# Reshaping a minibinder against a PTS fructose transporter subunit

The target, from the Planctomycetota PTS fructose transporter subunit IIABC and possibly a single domain of it: MHAYTEEQLASLEGGKSPEQPERIVGTLLLPDCVAVPLQARTRGSVLQELVAVAEKSWQVYDAEAILNAVKQREEMASTALENGVAIPHPHRPLPNALGDAVVAYGRTSTGIPFGGPRGTLTDIFFLVCSRDDRSHLRTLARLSRLLLRPTMLDELRAAQSPAETFEALDAAERELLGV

The starting binder, 94 residues long: SAKLSKKQKEDFEAYLRALARAEENEEDGTDYPPAESLEDMEAYLNLVELFLPGEPSPPLPSFKPEDYTPEERKEELKDLRAYLKIIRAKIKAQ

Co-folded model of the target and the binder:
């Protein structure tokens, strides 16, 4: 094995910390990309509003292409879960429509029909827009880990502002990763 | 597009059960699955998407496991297992 520690090797390779896993909250899901409440009340208007929320990142180069791809994907099979969460996303990454990956969050004041199992209503939405398949899968995977935390949904539903929402997500992800 | 055959669905369910058993035994099972297993798990997560009607599989990811620290791979595996748990629950709810 080399004489250098992993931290020393990371410094030689340009500064990435090898012992801190990448976080999505604060990097892909920016504070400005949180809407609480979402104003939309229908399936199509929710998707339209979520794309508009993502545009606040300045990473969306072609909002219409993203919205159309997300609508198509959602029409194929709903992303709504039994717990009232949906994770709309394009079926394939759209690298020409994005500067970088972006996640947008929205919560409606009351549940809306979004194709959830056995008619379950949806009130929490994570729009995921990725430039490649690997980062898309990583983002979905990290979100899934956040959503499985026992208190996560209660905290999100209790949050009264975009700032409180962002702080809840940020704290949860840091706790998962031990940072 | 293509509808899964009965055999394909049965093979896929057997694979998901094997992953669930591996997850339960992970305390010292950093070698189950091995490094290729992380890549294999990502490939099988792409196949999980086939339970969503009309979805084509995403392409297999490509990465070199030696470019990541053991801790980064461990966290990524935890993330992927959580995603599988959600997908299994969604399939079961159908």
């Amino acid at each position: 094995m080399h004489a250098y520690t992993e931290e020393q090797l990371a410094s030689l390779e340009g500064g990435k910390s090898p012992e801190q896993p990448e976080r999505i909250v604060g990097t892909l899901l920016l504070p400005d990309c949180v809407a609480v409440p979402l104003q939309a009340r229908t399936r199509g208007s929710v998707l339209q509003e979520l794309v508009a929320v993502a545009e606040k990142s300045w990473q969306v180069y072609d909002a219409e292409a993203i919205l159309n791809a997300v609508k198509q994907r959602e029409e194929m099979a709903s992303t709504a879960l039994e717990n009232g969460v949906a994770i709309p996303h394009p079926h394939r990454p759209l690298p020409n429509a994005l500067g970088d990956a972006v996640v947008a969050y929205g919560r409606t004041s009351t549940g809306i029909p979004f194709g959830g199992p056995r008619g379950t209503l949806t009130d929490i939405f994570f729009l995921v827009c990725s430039r490649d398949d690997r980062s898309h899968l990583r983002t979905l995977a990290r979100l899934s880990r956040l959503l499985l935390r026992p208190t996560m949904l209660d905290e999100l539903r209790a949050a009264q502002s975009p700032a409180e929402t962002f702080e809840a997500l940020d704290a949860a992800e840091r706790e998962l990763l031990g940072v | 597009s293509a509808k899964l055959s009965k055999k394909q669905k049965e093979d896929f369910e057997a694979y998901l059960r094997a992953l669930a058993r591996a997850e339960e035994n992970e305390e010292d099972g950093t070698d189950y699955p091995p490094a290729e297993s992380l890549e294999d798990m990502e490939a099988y997560l792409n196949l999980v998407e086939l339970f969503l009607p009309g979805e084509p599989s995403p392409p297999l990811p490509s990465f070199k496991p030696e470019d990541y620290t053991p801790e980064e791979r461990k966290e990524e595996l935890k993330d992927l297992r959580a995603y599988l748990k959600i997908i299994r629950a969604k399939i079961k709810a159908q």

The site centred on a target helix that mixed arginines (R134, R142, R145) with nonpolar residues (L137, L140, A141, L148), flanked by loops carrying L81 and H91. The binder laid its third helix along this surface, while its E55, in a loop, reached target R73 and H91.

Every structure here was computed, as was every verdict on whether binding rose, fell or held; nothing was measured. Each round was compared with the parent sequence, the best design up to then.

## P34→G/F63→E/K90→Q

We began with two binder loop residues: P34 had no steady contact, and F63 grazed target R134. K90, in helix 3, packed against target L81 and hydrogen-bonded to the backbone of S78 and A80.

The swaps likely made a tighter binder, and they were kept. Q90 retained the S78 bond and the L81 packing, so this spot apparently did not need a positive charge. G34 and E63 held no contacts, but binder E55 gained a hydrogen bond to target H89, and binder P58 met target L137. No one swap could take the credit.

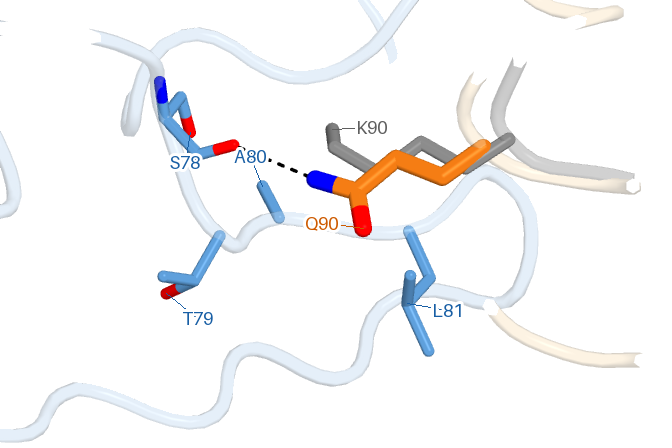
K90→Q beside target S78, T79, A80 and L81, with the old side chain gray, the new one orange and the target's residues blue. Only one of the repeated predictions is pictured each time, with dashes for its possible hydrogen bonds; the description keeps to bonds found in a majority of the models.

## E75→W

Binder E75, in helix 3, formed a salt bridge with target R145 and packed against P21 and L177.

With tryptophan there, the binder was predicted to underperform the parent sequence, and it could not be placed reliably on the target. A bulky neutral ring cannot form that salt bridge, so lost charge, crowding or both may have been responsible.

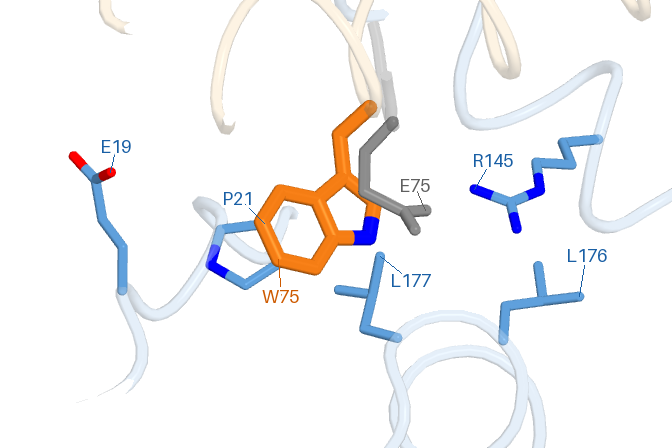
E75→W with target E19, P21, R145, L176 and L177.

## D31→N/E76→D

Binder D31 sat in a loop without a steady partner, while E76, in helix 3, only brushed target R138.

With both swaps, expected affinity fell. The binding position became uncertain, and the sparse original contacts offered no explanation.

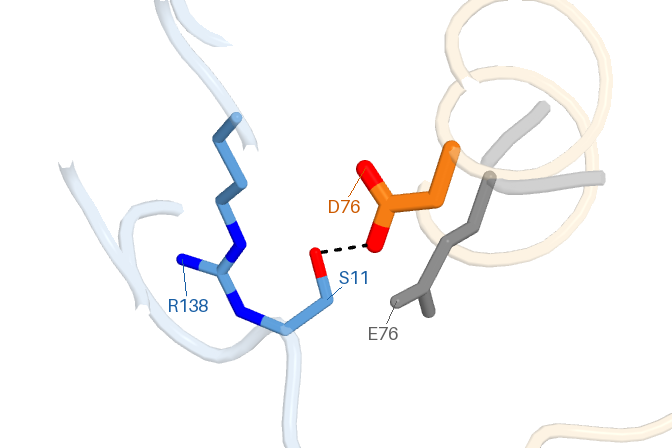
E76→D with target S11 and R138.

## E75→D/A82→V/I86→V

All three lay on the binding face of helix 3. E75 paired with target R145, A82 nestled against target S144 and R145, and I86 packed against target L81, S144 and L148.

Modelled binding was far weaker than for the parent sequence, with no dependable docking. Aspartate shortens the acid's reach, while valine adds bulk at 82 and removes it at 86. Any of these could have spoiled a close fit.

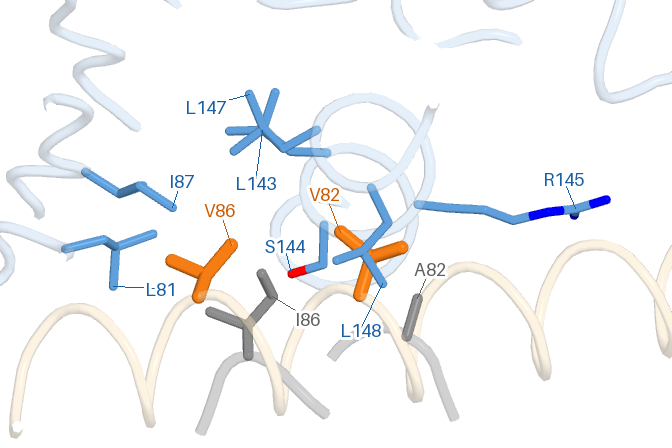
I86→V and A82→V, laid onto the earlier design's pose, with target L81, I87, L143, S144, R145, L147 and L148.

## L19→Q/D31→N

Neither binder residue, L19 in helix 1 or D31 in the loop, had a lasting contact with the target.

This pair came out ahead in the prediction and became the parent sequence. The new side chains made no steady contacts either. Elsewhere, binder E55 packed against target H89 and binder P59 against target R134, while binder L45 left target L137. Any benefit was presumably indirect.

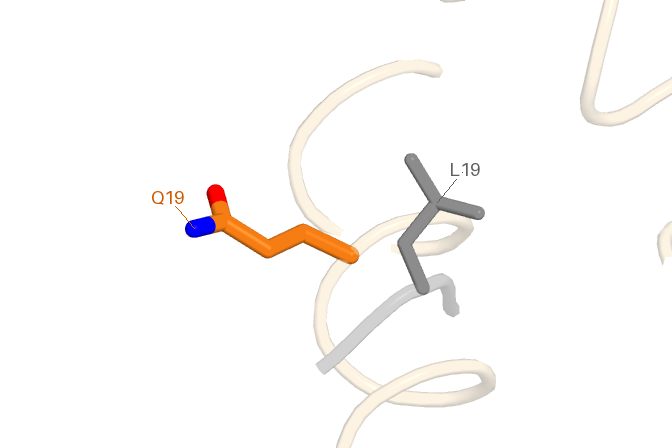
L19→Q, with the old binder laid onto the new pose and no target residue close enough to draw.

## F12→Y/E63→F/E76→D

These binder residues lay in helix 1, a loop and helix 3, respectively, and none was then steadily touching the target.

The mutant looked like a step backward in predicted binding. D76 gained a salt bridge to target R138, and Y12 and F63 found no partners. Meanwhile binder P58, P59 and E75 lost their packing against target L137, R134 and L177, respectively, which may have outweighed the new bridge.

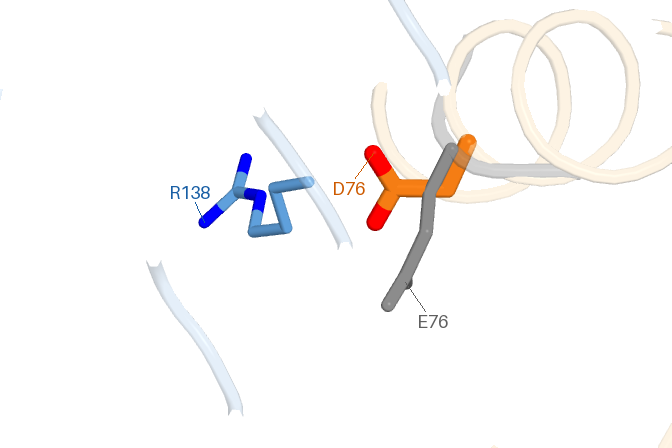
E76→D beside target R138.

## P53→A

Binder P53, in helix 2, lightly touched target R73, M76 and A77.

Alanine likely made a much tighter binder, and it was carried forward. A53 itself had no steady contact, but the pose shifted. Binder G54 and E55 gave up their bonds to target R73, and E55 its bond to H89. In exchange, binder Y68 hydrogen-bonded to target R134 and binder E76 formed a salt bridge with target R138. Proline restricts the backbone, so removing it may have let the binder settle more favorably against these arginines.

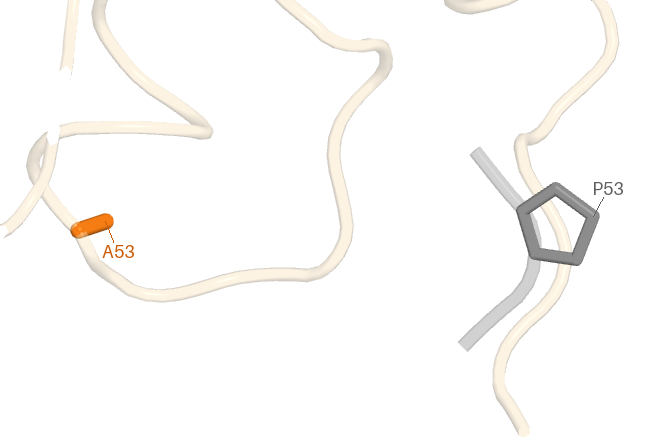
P53→A, with the old binder laid onto the new pose and no target residue near enough to show.

## E76→D

Binder E76 now packed against target R138 and paired with its charge.

With aspartate alone, the binder appeared in the model to match the parent sequence, which stayed unchanged. D76 kept both interactions, suggesting that either acid could reach in this pose. Binder D67 gained a backbone hydrogen bond to target R134, while binder A93 slipped off target P117.

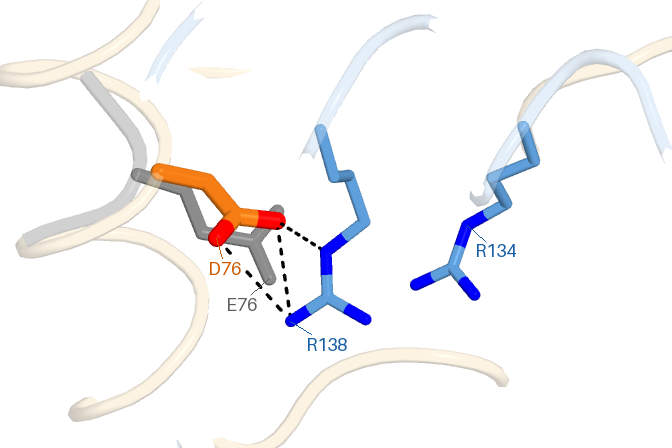
E76→D with target R134 and R138.

## E27→V/L38→I

Binder E27, in a loop, lay against target R92 and formed a salt bridge with it. L38, in helix 2, had no steady contact.

Computed affinity held steady, and the swaps were not adopted. V27 still packed against R92, and I38 found no partner. The lost bridge apparently contributed little, as is common for solvent-exposed charge pairs.

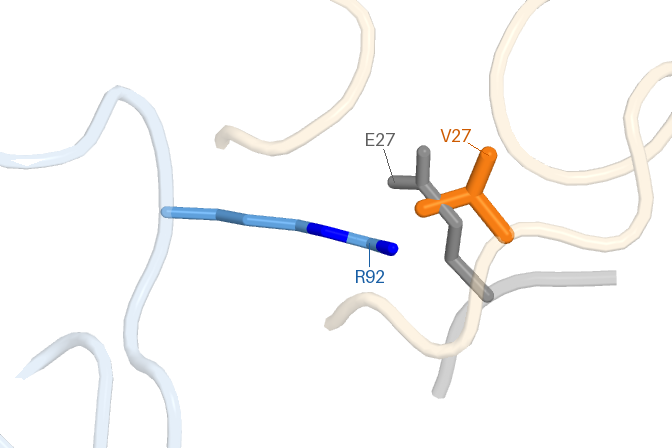
E27→V beside target R92.

## T30→W/A35→T/D79→W

In the binder's loop, T30 hydrogen-bonded to target D133, and A35 skimmed target M76 and H91. D79, in helix 3, packed against target A141 and R142 and made salt bridges to both R142 and R145.

Predicted binding was far weaker, and no trustworthy pose emerged. Replacing a doubly paired acid with a large neutral ring was a plausible cause, although the loop swaps could also have contributed.

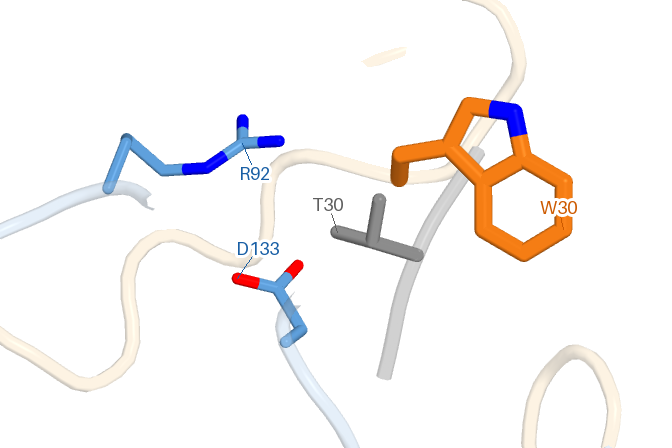
T30→W, laid onto the earlier design's pose, with target R92 and D133.

## E63→F/E71→N/L80→V

Binder E63 had by now acquired a salt bridge to target R134. In helix 3, E71 grazed target E19, and L80 packed against target L137.

The trio came out ahead computationally and became the parent sequence. F63 joined V80 against target L137, N71 brushed target E19 and P21, and binder T30 gained contacts with target R92, P93 and P95. Covering the leucine and removing an acid near target E19 could both have helped. Phenylalanine at 63 had found no partner in the earlier pose, so its value probably depended on context.

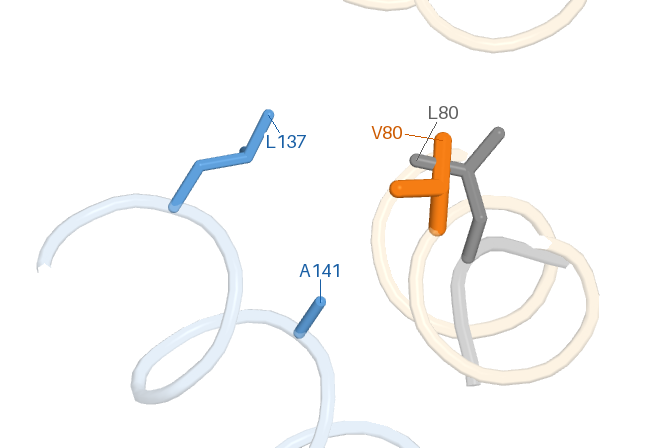
L80→V with target L137 and A141.

## P33→A/E36→R/A82→H

In the binder's loop, P33 made a backbone hydrogen bond to target H91, and E36 just reached target M76. A82 sat against target S144 and R145.

This looked like a large step backward for modelled binding. A33 lost the H91 bond, R36 still only grazed M76, and H82 packed against R145 and L148 rather than S144. Binder T30 let go of target R92 and P95, though binder Y44 and F63 gained contacts with target D133 and R134. Crowding at 82 or a disturbed loop could explain the loss.

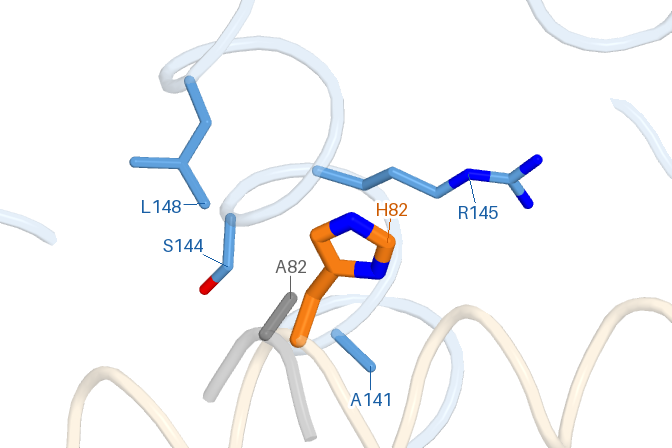
A82→H with target A141, S144, R145 and L148.

## A22→L/E36→K

Binder A22, in helix 1, and E36, in the loop, made glancing contact with target R92 and M76, respectively.

The swaps likely made a looser binder. Both longer side chains packed against those partners, but binder T30 lost its hydrogen bonds to target R92 and its packing against P93. The added bulk may have displaced better contacts, and a positive charge may have suited this arginine-rich site poorly.

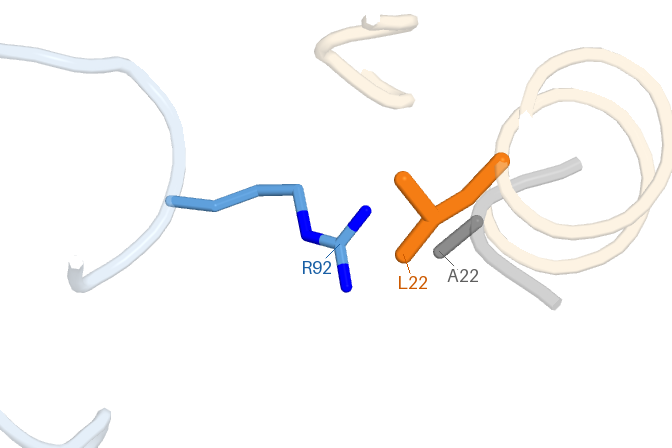
A22→L beside target R92.

## N71→Q

Binder N71, in helix 3, sat at the fringe of the interface, brushing target E19 and P21.

With glutamine, the binder was predicted to match the parent sequence, so asparagine stayed. Q71 held no steady contact, and binder T30 came off target P95. Neither amide seemed to provide much grip.

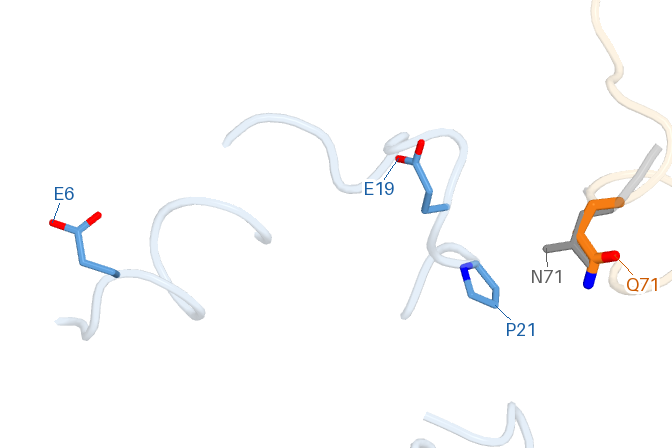
N71→Q with target E6, E19 and P21.

## E75→K/A82→N

Binder E75 still bridged to target R145 and touched P21 and L177, while A82 lay against target S144 and R145.

Expected affinity fell sharply, and the model could not settle on a binding position. Lysine would put a positive charge beside R145, and asparagine would demand more room than alanine, though the two effects could not be separated.

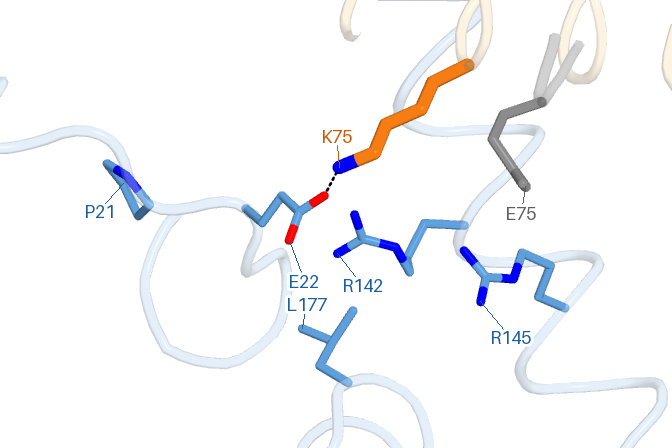
E75→K with target P21, E22, R142, R145 and L177.

## Y68→F

Binder Y68, in the loop before helix 3, both packed against and hydrogen-bonded to target R134.

Computed binding was about the same as for the parent sequence, and tyrosine was retained. F68 kept the packing without the hydrogen bond, suggesting that the hydroxyl was dispensable.

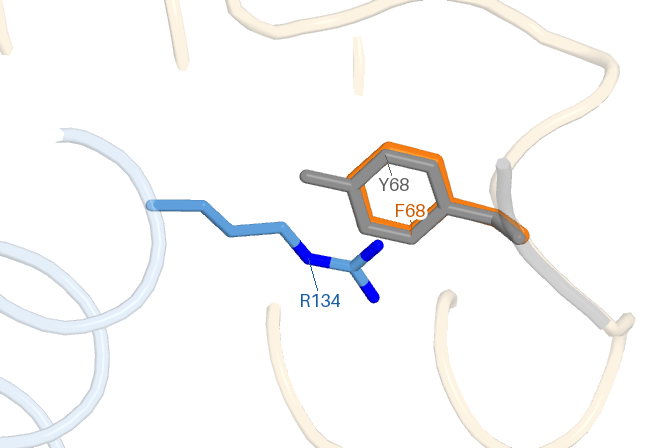
Y68→F beside target R134.

## F12→Y/A35→F/E76→D

Binder F12, in helix 1, had no steady contact. A35, in the loop, made a backbone hydrogen bond to target H91, and E76 formed a salt bridge with target R134 while packing against R138.

The combination came out ahead in the prediction and was kept. D76 packed against R138 and bridged to it instead, F35 only skimmed target M76 and H91, and Y12 remained without a partner. Binder T30, Y32 and P33 lost backbone bonds to target R92 or H91. These contacts did not explain the gain, and E76→D alone had been neutral on an earlier parent.

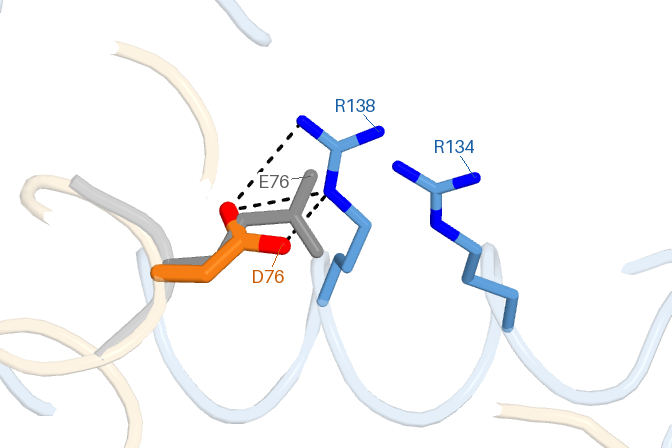
E76→D with target R134 and R138.

## What this target wanted

That last design was the best overall, predicted to bind far better than the start, with a confidently modelled interface. It carried F12→Y/L19→Q/D31→N/P34→G/A35→F/P53→A/E71→N/E76→D/L80→V/K90→Q, and position 63 had returned to phenylalanine.

The final sequence: SAKLSKKQKEDYEAYLRAQARAEENEEDGTNYPGFESLEDMEAYLNLVELFLAGEPSPPLPSFKPEDYTPNERKEDLKDVRAYLKIIRAQIKAQ

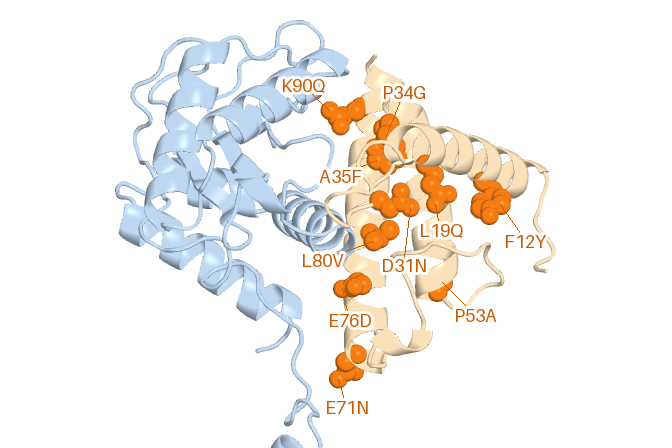
The whole final complex, with the target pale blue, the binder pale orange and the side chains that differ from the start as orange spheres.

The predictions favored an acidic helix 3 facing the target's arginines: binder E72 against R134 and R138, either acid at 76 against R138, E75 against R145, and D79 against R142 and R145. Beside these they favored a nonpolar patch, with binder L45, V48 and F63 on target L137, binder Y83 across target L137, L140 and A141, and binder I86 between target L81 and L148. Several of these positions were never varied, so their roles rested on modelled contacts alone.

Around that core, the favored binder had an aromatic ring at 68 against target R134, glutamine at 90 bonding to the backbone of target S78, and loop residues D28, T30 and Y32 gathered around target R92. Alanine in place of proline at 53 gave the one large predicted gain traceable to a single swap.

The predictions argued against replacing E75, enlarging A82, putting bulk at 79 or placing a positive charge at 36, although only E75→W was tested alone. They also gave no reason to chase every salt bridge or hydrogen bond: those at binder 27 and 68 were given up with no apparent cost.